User: The target is a DUF3874 domain-containing protein from Parabacteroides merdae: MVANNRQFQQIPPEEQLFLQYFRLPKKNEVGEFLLSIEILGRIKQKQRDFSYTKTVISNFGRLLKRNGIPSKRSNRGTIYQVVELSKS

The starting binder is an antibody Fv: VH: EVQLVESGGGLVQPGGSLRLSCAASGFSFKYDPIHWVRQAPGKGLEWVAYILTFVNDTSYADSVKGRFTISADTSKNTAYLQMNSLRAEDTAVYYCARETSYYDDDNDDPVDGNMDYWGQGTLVTVSS VL: DIQMTQSPSSLSASVGDRVTITCRASQSVDKFVAWYQQKPGKAPKLLIYSASTLQSGVPSRFSGSRSGTDFTLTISSLQPEDFATYYCQQDDDYPYTFGQGTKVEIK

Predicted structure:
Amino acid sequence: MVANNRQFQQIPPEEQLFLQYFRLPKKNEVGEFLLSIEILGRIKQKQRDFSYTKTVISNFGRLLKRNGIPSKRSNRGTIYQVVELSKS
Amino acid sequence: EVQLVESGGGLVQPGGSLRLSCAASGFSFKYDPIHWVRQAPGKGLEWVAYILTFVNDTSYADSVKGRFTISADTSKNTAYLQMNSLRAEDTAVYYCARETSYYDDDNDDPVDGNMDYWGQGTLVTVSS
Amino acid sequence: DIQMTQSPSSLSASVGDRVTITCRASQSVDKFVAWYQQKPGKAPKLLIYSASTLQSGVPSRFSGSRSGTDFTLTISSLQPEDFATYYCQQDDDYPYTFGQGTKVEIK
């Protein structure tokens, strides 16, 4: 029986989806500055069965911050510096 | 100053169609969801639909799915509610409302959103 | 869909009374509950959002609180202009849903 295997826990769904469609900018790469909801919205456009709530948006933003994704303030809140992965 | 003005209400027979408009000024539709909320005479509030244009996201109450379509024309800063196959129970005042959202992830409450501006409503009456 | 069960459906109170209205969500909505005041013939007016945050311009006698899935609107000292119908709403997940309303009447 598997008991308390925190090191083997699955990555949270939102983080897994982020890594599937986005990455950090390389040094001196501009990328895009996006709100957490903009990132999740783009993920939803590419994965039709994905949905999010305000709770999910909140947890996702905190996840990005804790993982050191570069961020800054905007007039609509925290925007994260990311690069969307090309599908082509 | 933020304003929302509904129009297009009126009297229609059951099975008929109407298109409501929600003209906005003082803000852009791009990042703020626009909602339709209705209130039957003497009754409570019922959420109907929303649109968030920057991600082409929409949703509908079960009572209107398949009959109502929300859309927006960002060049006109106007949202629309196309209402088809109208029924007597669709009789209501229809409000549009803006949801303002703010996403500050350094805050204890990182998502901050509210439906802070409402239009005055437009009456739809479905009657023989 | 998330149901918002609001109580009471109506109450009678006097100016100066403390009034408490409650809502229960059928599942977790985190803090994402708003409270509205509506007077006859008018659009709803936002009072409280995110369970406890007072909207700008709303008097401090209005407050909101949360305990799990239970949410409360309190008017600490009822004023003549507070006789209205009050609605809670969850705004965590679509479809957004409202409570049935509470009519606050003069005793």
């Amino acid at each position: 029986m598997v008991a308390n295997n925190r090191q083997f826990q699955q990555i949270p769904p939102e983080e897994q989806l982020f890594l599937q469609y986005f990455r950090l900018p390389k040094k001196n790469e501009v990328g895009e500055f996006l709100l957490s909801i903009e990132i999740l919205g783009r993920i939803k456009q590419k994965q039709r069965d994905f949905s999010y709530t305000k709770t999910v948006i909140s947890n996702f933003g905190r996840l990005l911050k804790r993982n050191g994704i570069p961020s800054k303030r905007s007039n609509r809140g925290t925007i994260y510096q990311v690069v969307e992965l090309s599908k082509s | 100053e933020v304003q929302l003005v509904e129009s297009g209400g009126g009297l229609v027979q059951p099975g008929g169609s109407l298109r409501l408009s929600c003209a906005a000024s003082g803000f852009s539709f791009k990042y703020d969801p626009i909602h339709w909320v209705r209130q039957a005479p003497g009754k409570g509030l019922e959420w109907v639909a929303y649109i968030l244009t920057f991600v082409n996201d929409t949703s509908y109450a079960d009572s209107v799915k398949g009959r109502f379509t929300i859309s927006a024309d960002t060049s006109k800063n106007t949202a629309y509610l196309q209402m088809n196959s109208l029924r007597a129970e669709d009789t209501a005042v229809y409000y549009c409302a803006r949801e303002t959202s703010y996403y500050d992830d350094d805050n204890d409450d990182p998502v901050d959103g509210n439906m802070d501006y409402w239009g005055q409503g437009t009456l739809v009456t479905v009657s023989s | 869909d998330i149901q918002m069960t609001q109580s009471p459906s109506s109450l009678s109170a006097s100016v100066g009374d403390r009034v408490t209205i409650t809502c229960r969500a059928s599942q977790s909505v985190d803090k994402f509950v708003a409270w509205y005041q509506q007077k006859p013939g008018k659009a709803p007016k936002l009072l409280i959002y995110s369970a406890s945050t007072l909207q700008s311009g709303v008097p401090s006698r209005f407050s909101g609180s949360r305990s799990g899935t239970d949410f409360t609107l309190t008017i600490s000292s009822l004023q003549p202009e507070d006789f209205a119908t009050y609605y809670c709403q969850q705004d965590d997940d679509y479809p957004y849903t409202f409570g049935q309303g509470t009519k606050v009447e003069i005793k």

What does the site look like?

Expert: It offers hydrophobic side chains at target Leu35, Ile37 and Ile57, amid many basic ones: Lys44, Lys54, Arg62 and Lys65 on helices, Arg73 on a strand and Arg76 in a loop. All structures and binding effects here are computed, not measured. Binder residues are marked HC (heavy chain) or LC (light chain), with sequential numbering along each chain.

User: Would the HC D106E variant bind less well than the starting design?

Expert: Yes, less well, by prediction. The mutation lengthens an acidic side chain in CDR-H3. Neither design can be placed reliably on the target, so contacts cannot explain the loss.

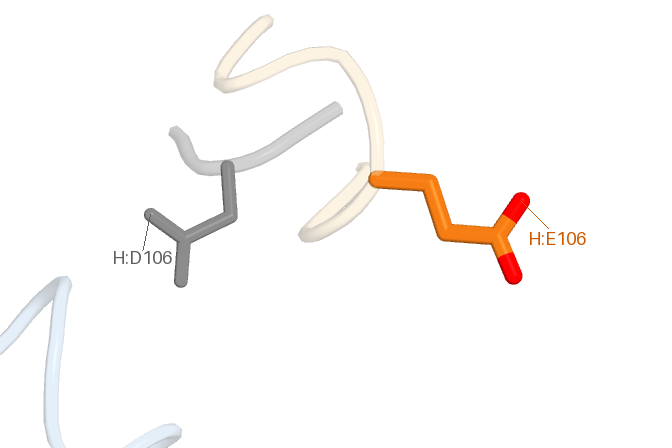
HC D106E, with the old binder overlaid on the new pose, the old side chain gray and the new orange; target residues, blue in other close-ups, are too distant to appear. Throughout, dashed lines are the polar contacts of just the one model drawn; only those that persist from model to model count as bonds in the text.

User: What is your best estimate for HC Y31D with HC P110L: do they strengthen, weaken or preserve binding?

Expert: They weaken it, by this estimate. CDR-H1 trades a ring for a charge and CDR-H3 loses a rigid proline, but there is no dependable pose to interpret.

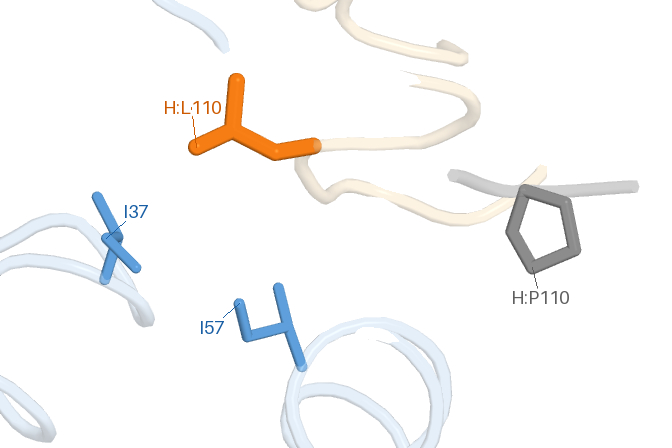
HC P110L near target Ile37 and Ile57, with the old binder overlaid on the new pose.

User: Do HC Y102E and LC D93L weaken or strengthen the grip?

Expert: They weaken the predicted grip. CDR-H3 gains an acid while CDR-L3 loses one, and the binding mode remains uncertain.

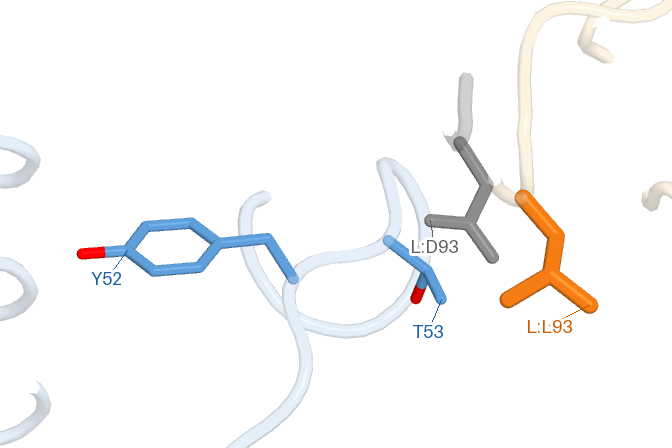
LC D93L beside target Tyr52 and Thr53.

User: In which direction does LC D91S push binding?

Expert: Downward, in the prediction. Serine removes a negative charge from CDR-L3, which might matter against so basic a site, though no trustworthy pose supports that reading.

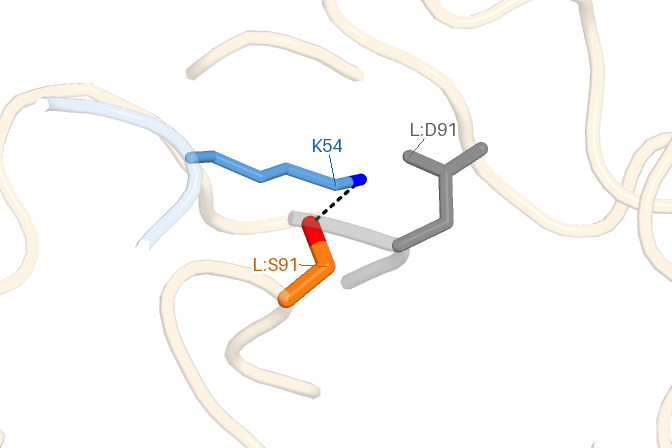
LC D91S beside target Lys54.

User: Sort HC N56A with LC F32R and LC D91G into a bin: stronger binder, weaker binder or no change.

Expert: Weaker binder, as modelled. The mutations span CDR-H2, CDR-L1 and CDR-L3, and the placement is still too doubtful to explain why. The starting design remains the current lead.

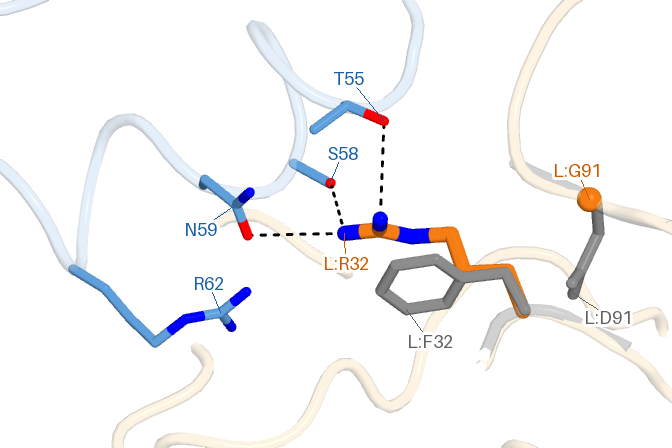
LC F32R and LC D91G with target Thr55, Ser58, Asn59 and Arg62, the old binder overlaid on the new pose.

User: Would HC T100Y bind less well than the current lead?

Expert: No, it is predicted to bind better, and it is carried forward. A credible pose now emerges, with HC Tyr100 in CDR-H3 resting against target Arg76. An aromatic ring offers arginine a broad face that threonine lacks, which may help settle the loop.

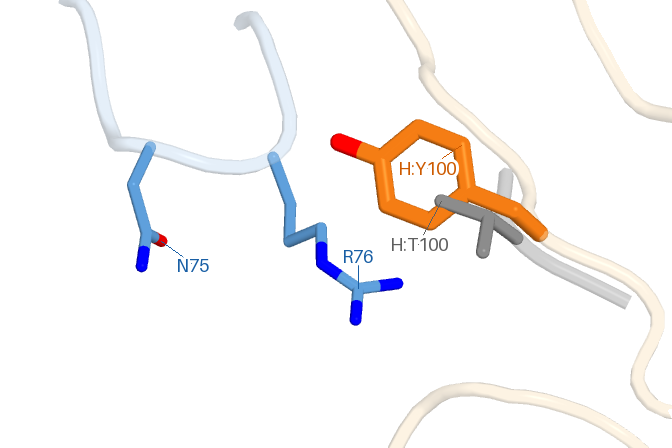
HC T100Y beside target Asn75 and Arg76.

User: Do HC P110V, LC D92T and LC Y96Q together strengthen, weaken or preserve binding?

Expert: They weaken it greatly, by this estimate, and the pose becomes uncertain again. In the current lead, HC Pro110 lies against target Ser58 and Arg62, while LC Tyr96 only grazes target Lys54. LC Asp92 in CDR-L3 hydrogen-bonds to target Thr53, Thr55 and the Lys54 backbone. Disrupting that network is a plausible cause, but this round does not isolate it.

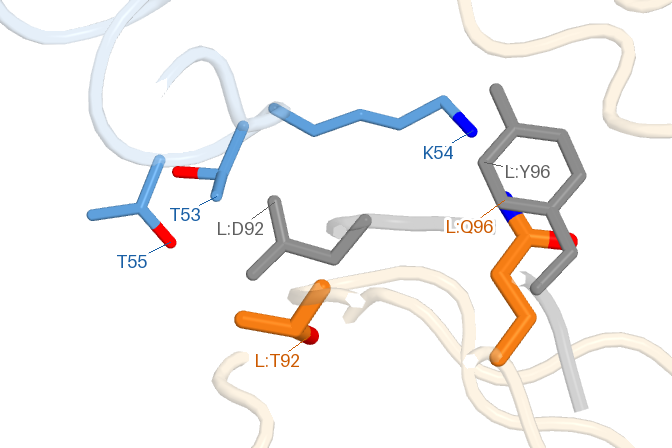
LC D92T and LC Y96Q with target Thr53, Lys54 and Thr55.

User: Does HC P110G alone weaken or strengthen the grip?

Expert: It strengthens the modelled grip and joins the current lead. Glycine only brushes target Ser58 and Arg62, where proline packed, and LC Asp92 stops packing against target Thr53. However, the neighbouring HC Val111 gains a backbone hydrogen bond to target Ser58. Glycine's flexibility may let CDR-H3 reach that partner.

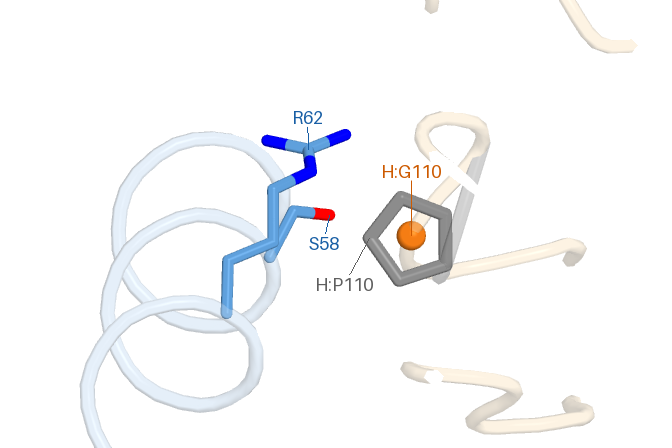
HC P110G beside target Ser58 and Arg62.

User: Which way does HC Y102F push binding?

Expert: Nowhere; predicted binding stays about level, and the mutation is not kept. Without its hydroxyl, this CDR-H3 residue loses a hydrogen bond to target Arg73 and contact with Asn75, but still covers target Arg76 and Gly77. The hydroxyl appears dispensable.

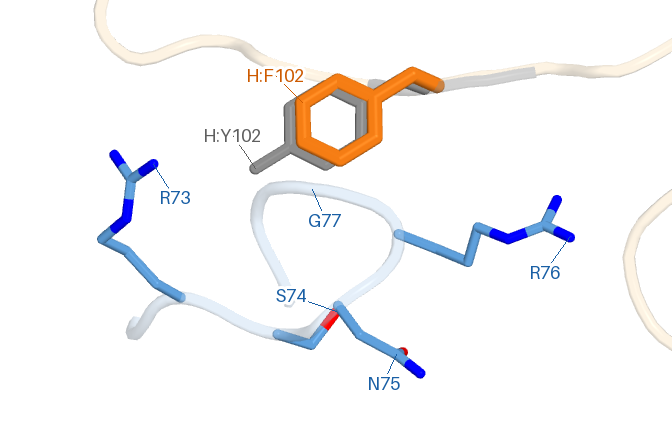
HC Y102F along target Arg73 to Gly77.

User: Sort HC Y103R with HC G113L: stronger, weaker or no change?

Expert: A much weaker binder, by prediction. In CDR-H3, HC Tyr103 sits on target Leu35, Ile37 and Ile57, pairing its backbone with target Arg76 and Thr78. Arginine reaches target Ser36 and Ser58 but gives up Leu35, Ile37 and the Arg76 bond. HC Asp32 and HC Tyr100 also lose target Arg76, and new contacts from HC Leu113 to target Lys54 do not compensate. A charge probably suits the hydrophobic patch poorly, although either mutation could shift the loop.

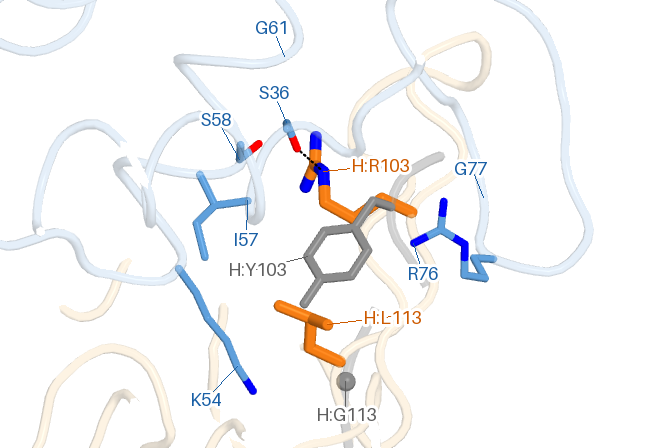
HC Y103R and HC G113L among target Ser36, Lys54, Ile57, Ser58 and Arg76.

User: Would a variant with HC Y31L, HC D57N and HC Y103F bind less well?

Expert: Yes, far less well in the model. HC Leu31 keeps target Arg76 but exchanges Leu35 for Glu38. In CDR-H2, neutral HC Asn57 loses the salt bridge to target Lys44. HC Phe103 retains the tyrosine's contacts, so suspicion falls on the other two mutations, without separating them.

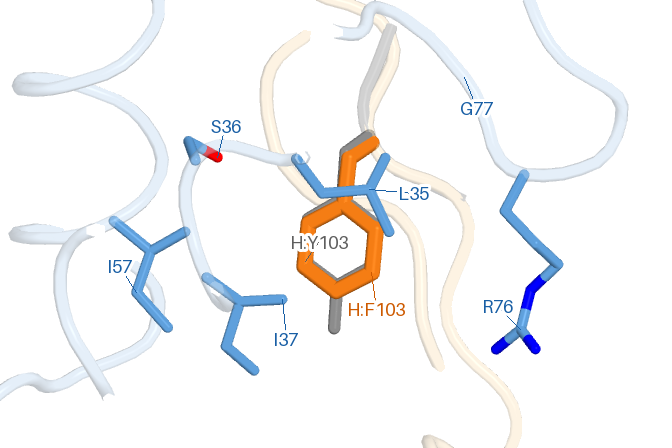
HC Y103F with target Leu35, Ile37, Ile57 and Arg76.

User: What is your estimate for HC D32W with HC D105T?

Expert: They sharply weaken computed binding, leaving no reliable pose. HC Asp32 in CDR-H1 otherwise forms a salt bridge with target Arg76, while HC Asp105 in CDR-H3 fits against target Gly61 and hydrogen-bonds to Thr78 and Tyr80. Both acids disappear together, so either loss, or tryptophan's bulk, could be responsible.

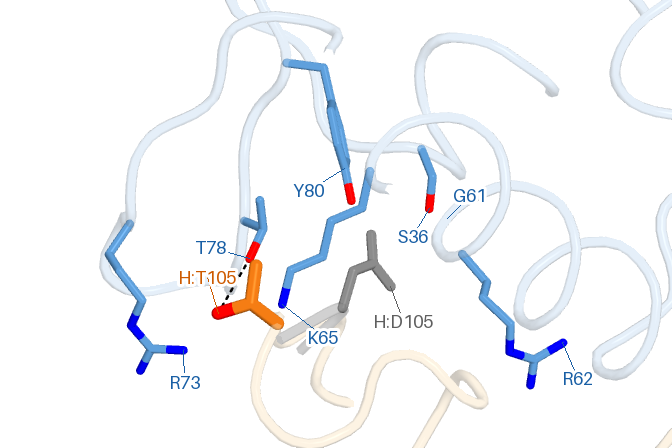
HC D105T among target Gly61, Lys65, Arg73, Thr78 and Tyr80.

User: Does HC S101A loosen or tighten the grip?

Expert: Neither; the predicted grip is essentially unchanged, and the current lead stands. This CDR-H3 position bonds to target Arg76 through its backbone, which alanine does just as serine does.

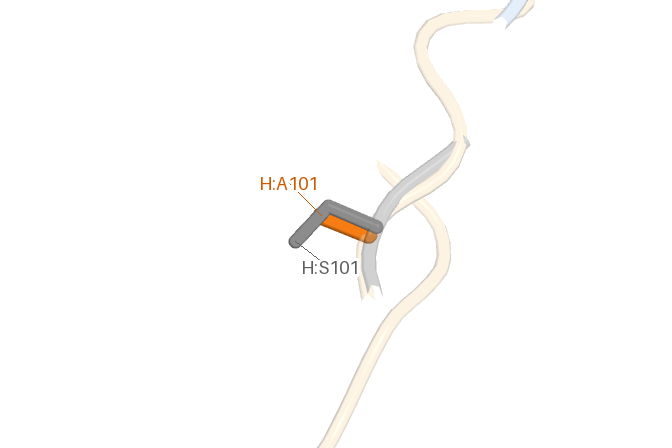
HC S101A, with no target residue near enough to show.

User: In which direction does HC D57L move binding?

Expert: Downward, as computed. Leucine touches target Lys44 and Tyr52 but cannot replace aspartate's salt bridge to the former or hydrogen bond to the latter. This single mutation suggests that packing is a poor substitute for those polar interactions.

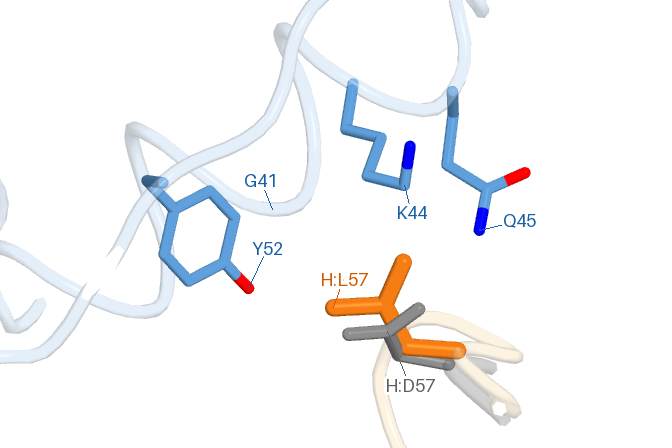
HC D57L with target Gly41, Lys44, Gln45 and Tyr52.

User: Which bin takes HC Y100P: stronger, weaker or no change?

Expert: Far weaker, by prediction. Proline makes no lasting contact where tyrosine leans on target Arg76. HC Ser101 also loses its backbone bond to that arginine, and HC Tyr31 and HC Tyr103 leave target Leu35, despite gains around target Lys54. Proline probably distorts the loop as well as removing the aromatic face.

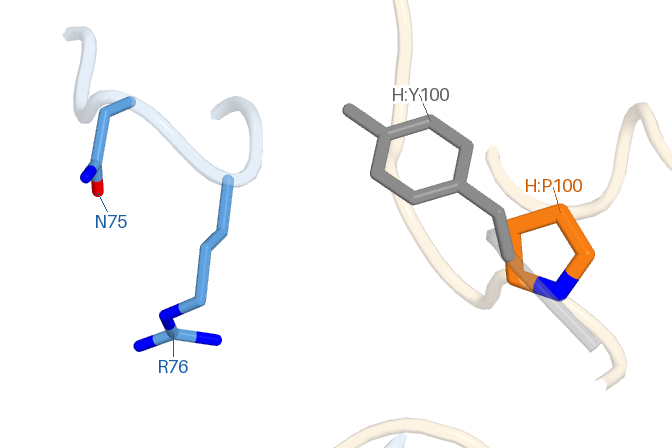
HC Y100P beside target Asn75 and Arg76.

User: Would HC S101L with HC Y103F bind less well than the current lead?

Expert: No, it is expected to bind better, and both mutations are kept. HC Leu101 preserves the backbone bond to target Arg76, and HC Phe103 preserves the hydrophobic packing and backbone pairing. These unchanged contacts do not explain the gain, and neither mutation is tested alone.

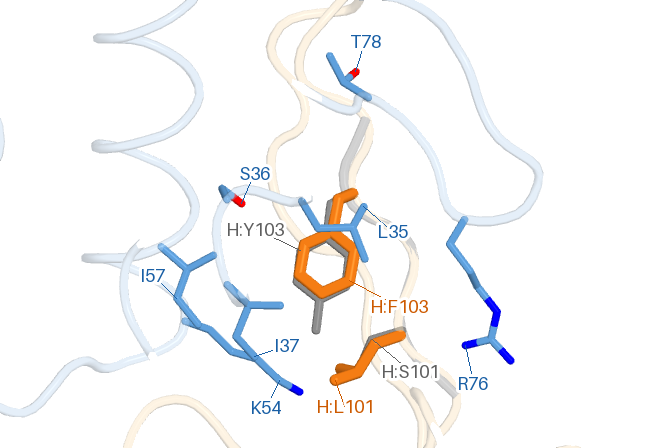
HC Y103F and HC S101L with target Leu35, Ile37, Ile57, Arg76 and Thr78.

User: Do HC F54L, HC V111L and LC Y94F strengthen, weaken or preserve binding?

Expert: They strengthen it, by this estimate, and all are carried forward. HC Leu111 keeps valine's contacts with target Lys54, Ile57 and Ser58, adding packing against Ser58. In CDR-H2, HC Leu54 releases target Ile37 but stays on Glu38, which HC Val55 now touches too. LC position 94 has no persistent contact with either ring. A closer fit against the helices may help, but no single mutation can be credited.

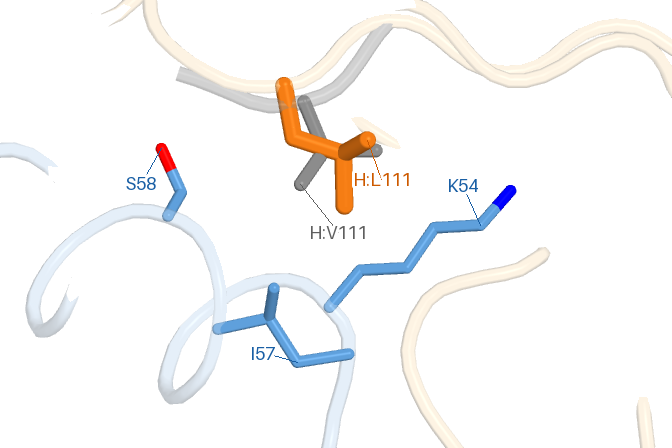
HC V111L beside target Lys54, Ile57 and Ser58.

User: Which design is best overall?

Expert: The one carrying HC F54L, T100Y, S101L, Y103F, P110G and V111L, plus LC Y94F: VH: EVQLVESGGGLVQPGGSLRLSCAASGFSFKYDPIHWVRQAPGKGLEWVAYILTLVNDTSYADSVKGRFTISADTSKNTAYLQMNSLRAEDTAVYYCAREYLYFDDDNDDGLDGNMDYWGQGTLVTVSS VL: DIQMTQSPSSLSASVGDRVTITCRASQSVDKFVAWYQQKPGKAPKLLIYSASTLQSGVPSRFSGSRSGTDFTLTISSLQPEDFATYYCQQDDDFPYTFGQGTKVEIK

It is predicted to bind far better than the starting design, with a confidently modelled interface.

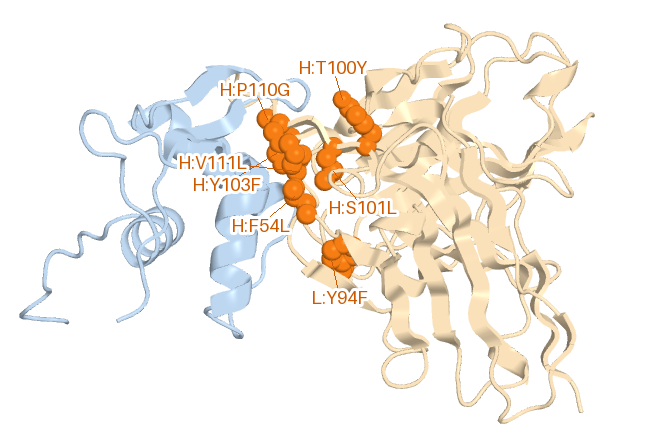
The whole complex, with the target pale blue, the binder pale orange and side chains that differ from the start as orange spheres.

User: What does this target want from a binder?

Expert: The predictions favor an interface built around CDR-H3. Aromatic rings at HC 31, 100 and 102 gather around target Arg76, while HC Phe103 covers target Leu35, Ile37 and Ile57. Flexible HC Gly110 and aliphatic HC Leu111 suit the helix bearing target Ser58.

They also favor acids facing the basic residues: HC Asp32 with target Arg76, HC Asp57 with target Lys44, HC Glu99 and LC Asp91 with target Lys54, HC Asp104 with target Arg73, and HC Asp106 with target Lys65 and Arg73. HC Asp105 and LC Asp92 add hydrogen bonds. Several of these roles rest on modelled contacts rather than isolated mutations.

They disfavor proline at HC 100, leucine at HC 57 and, less certainly, serine at LC 91 or glutamate at HC 106. Combinations that put a charge at HC 103 or strip away contacting acids fare especially poorly.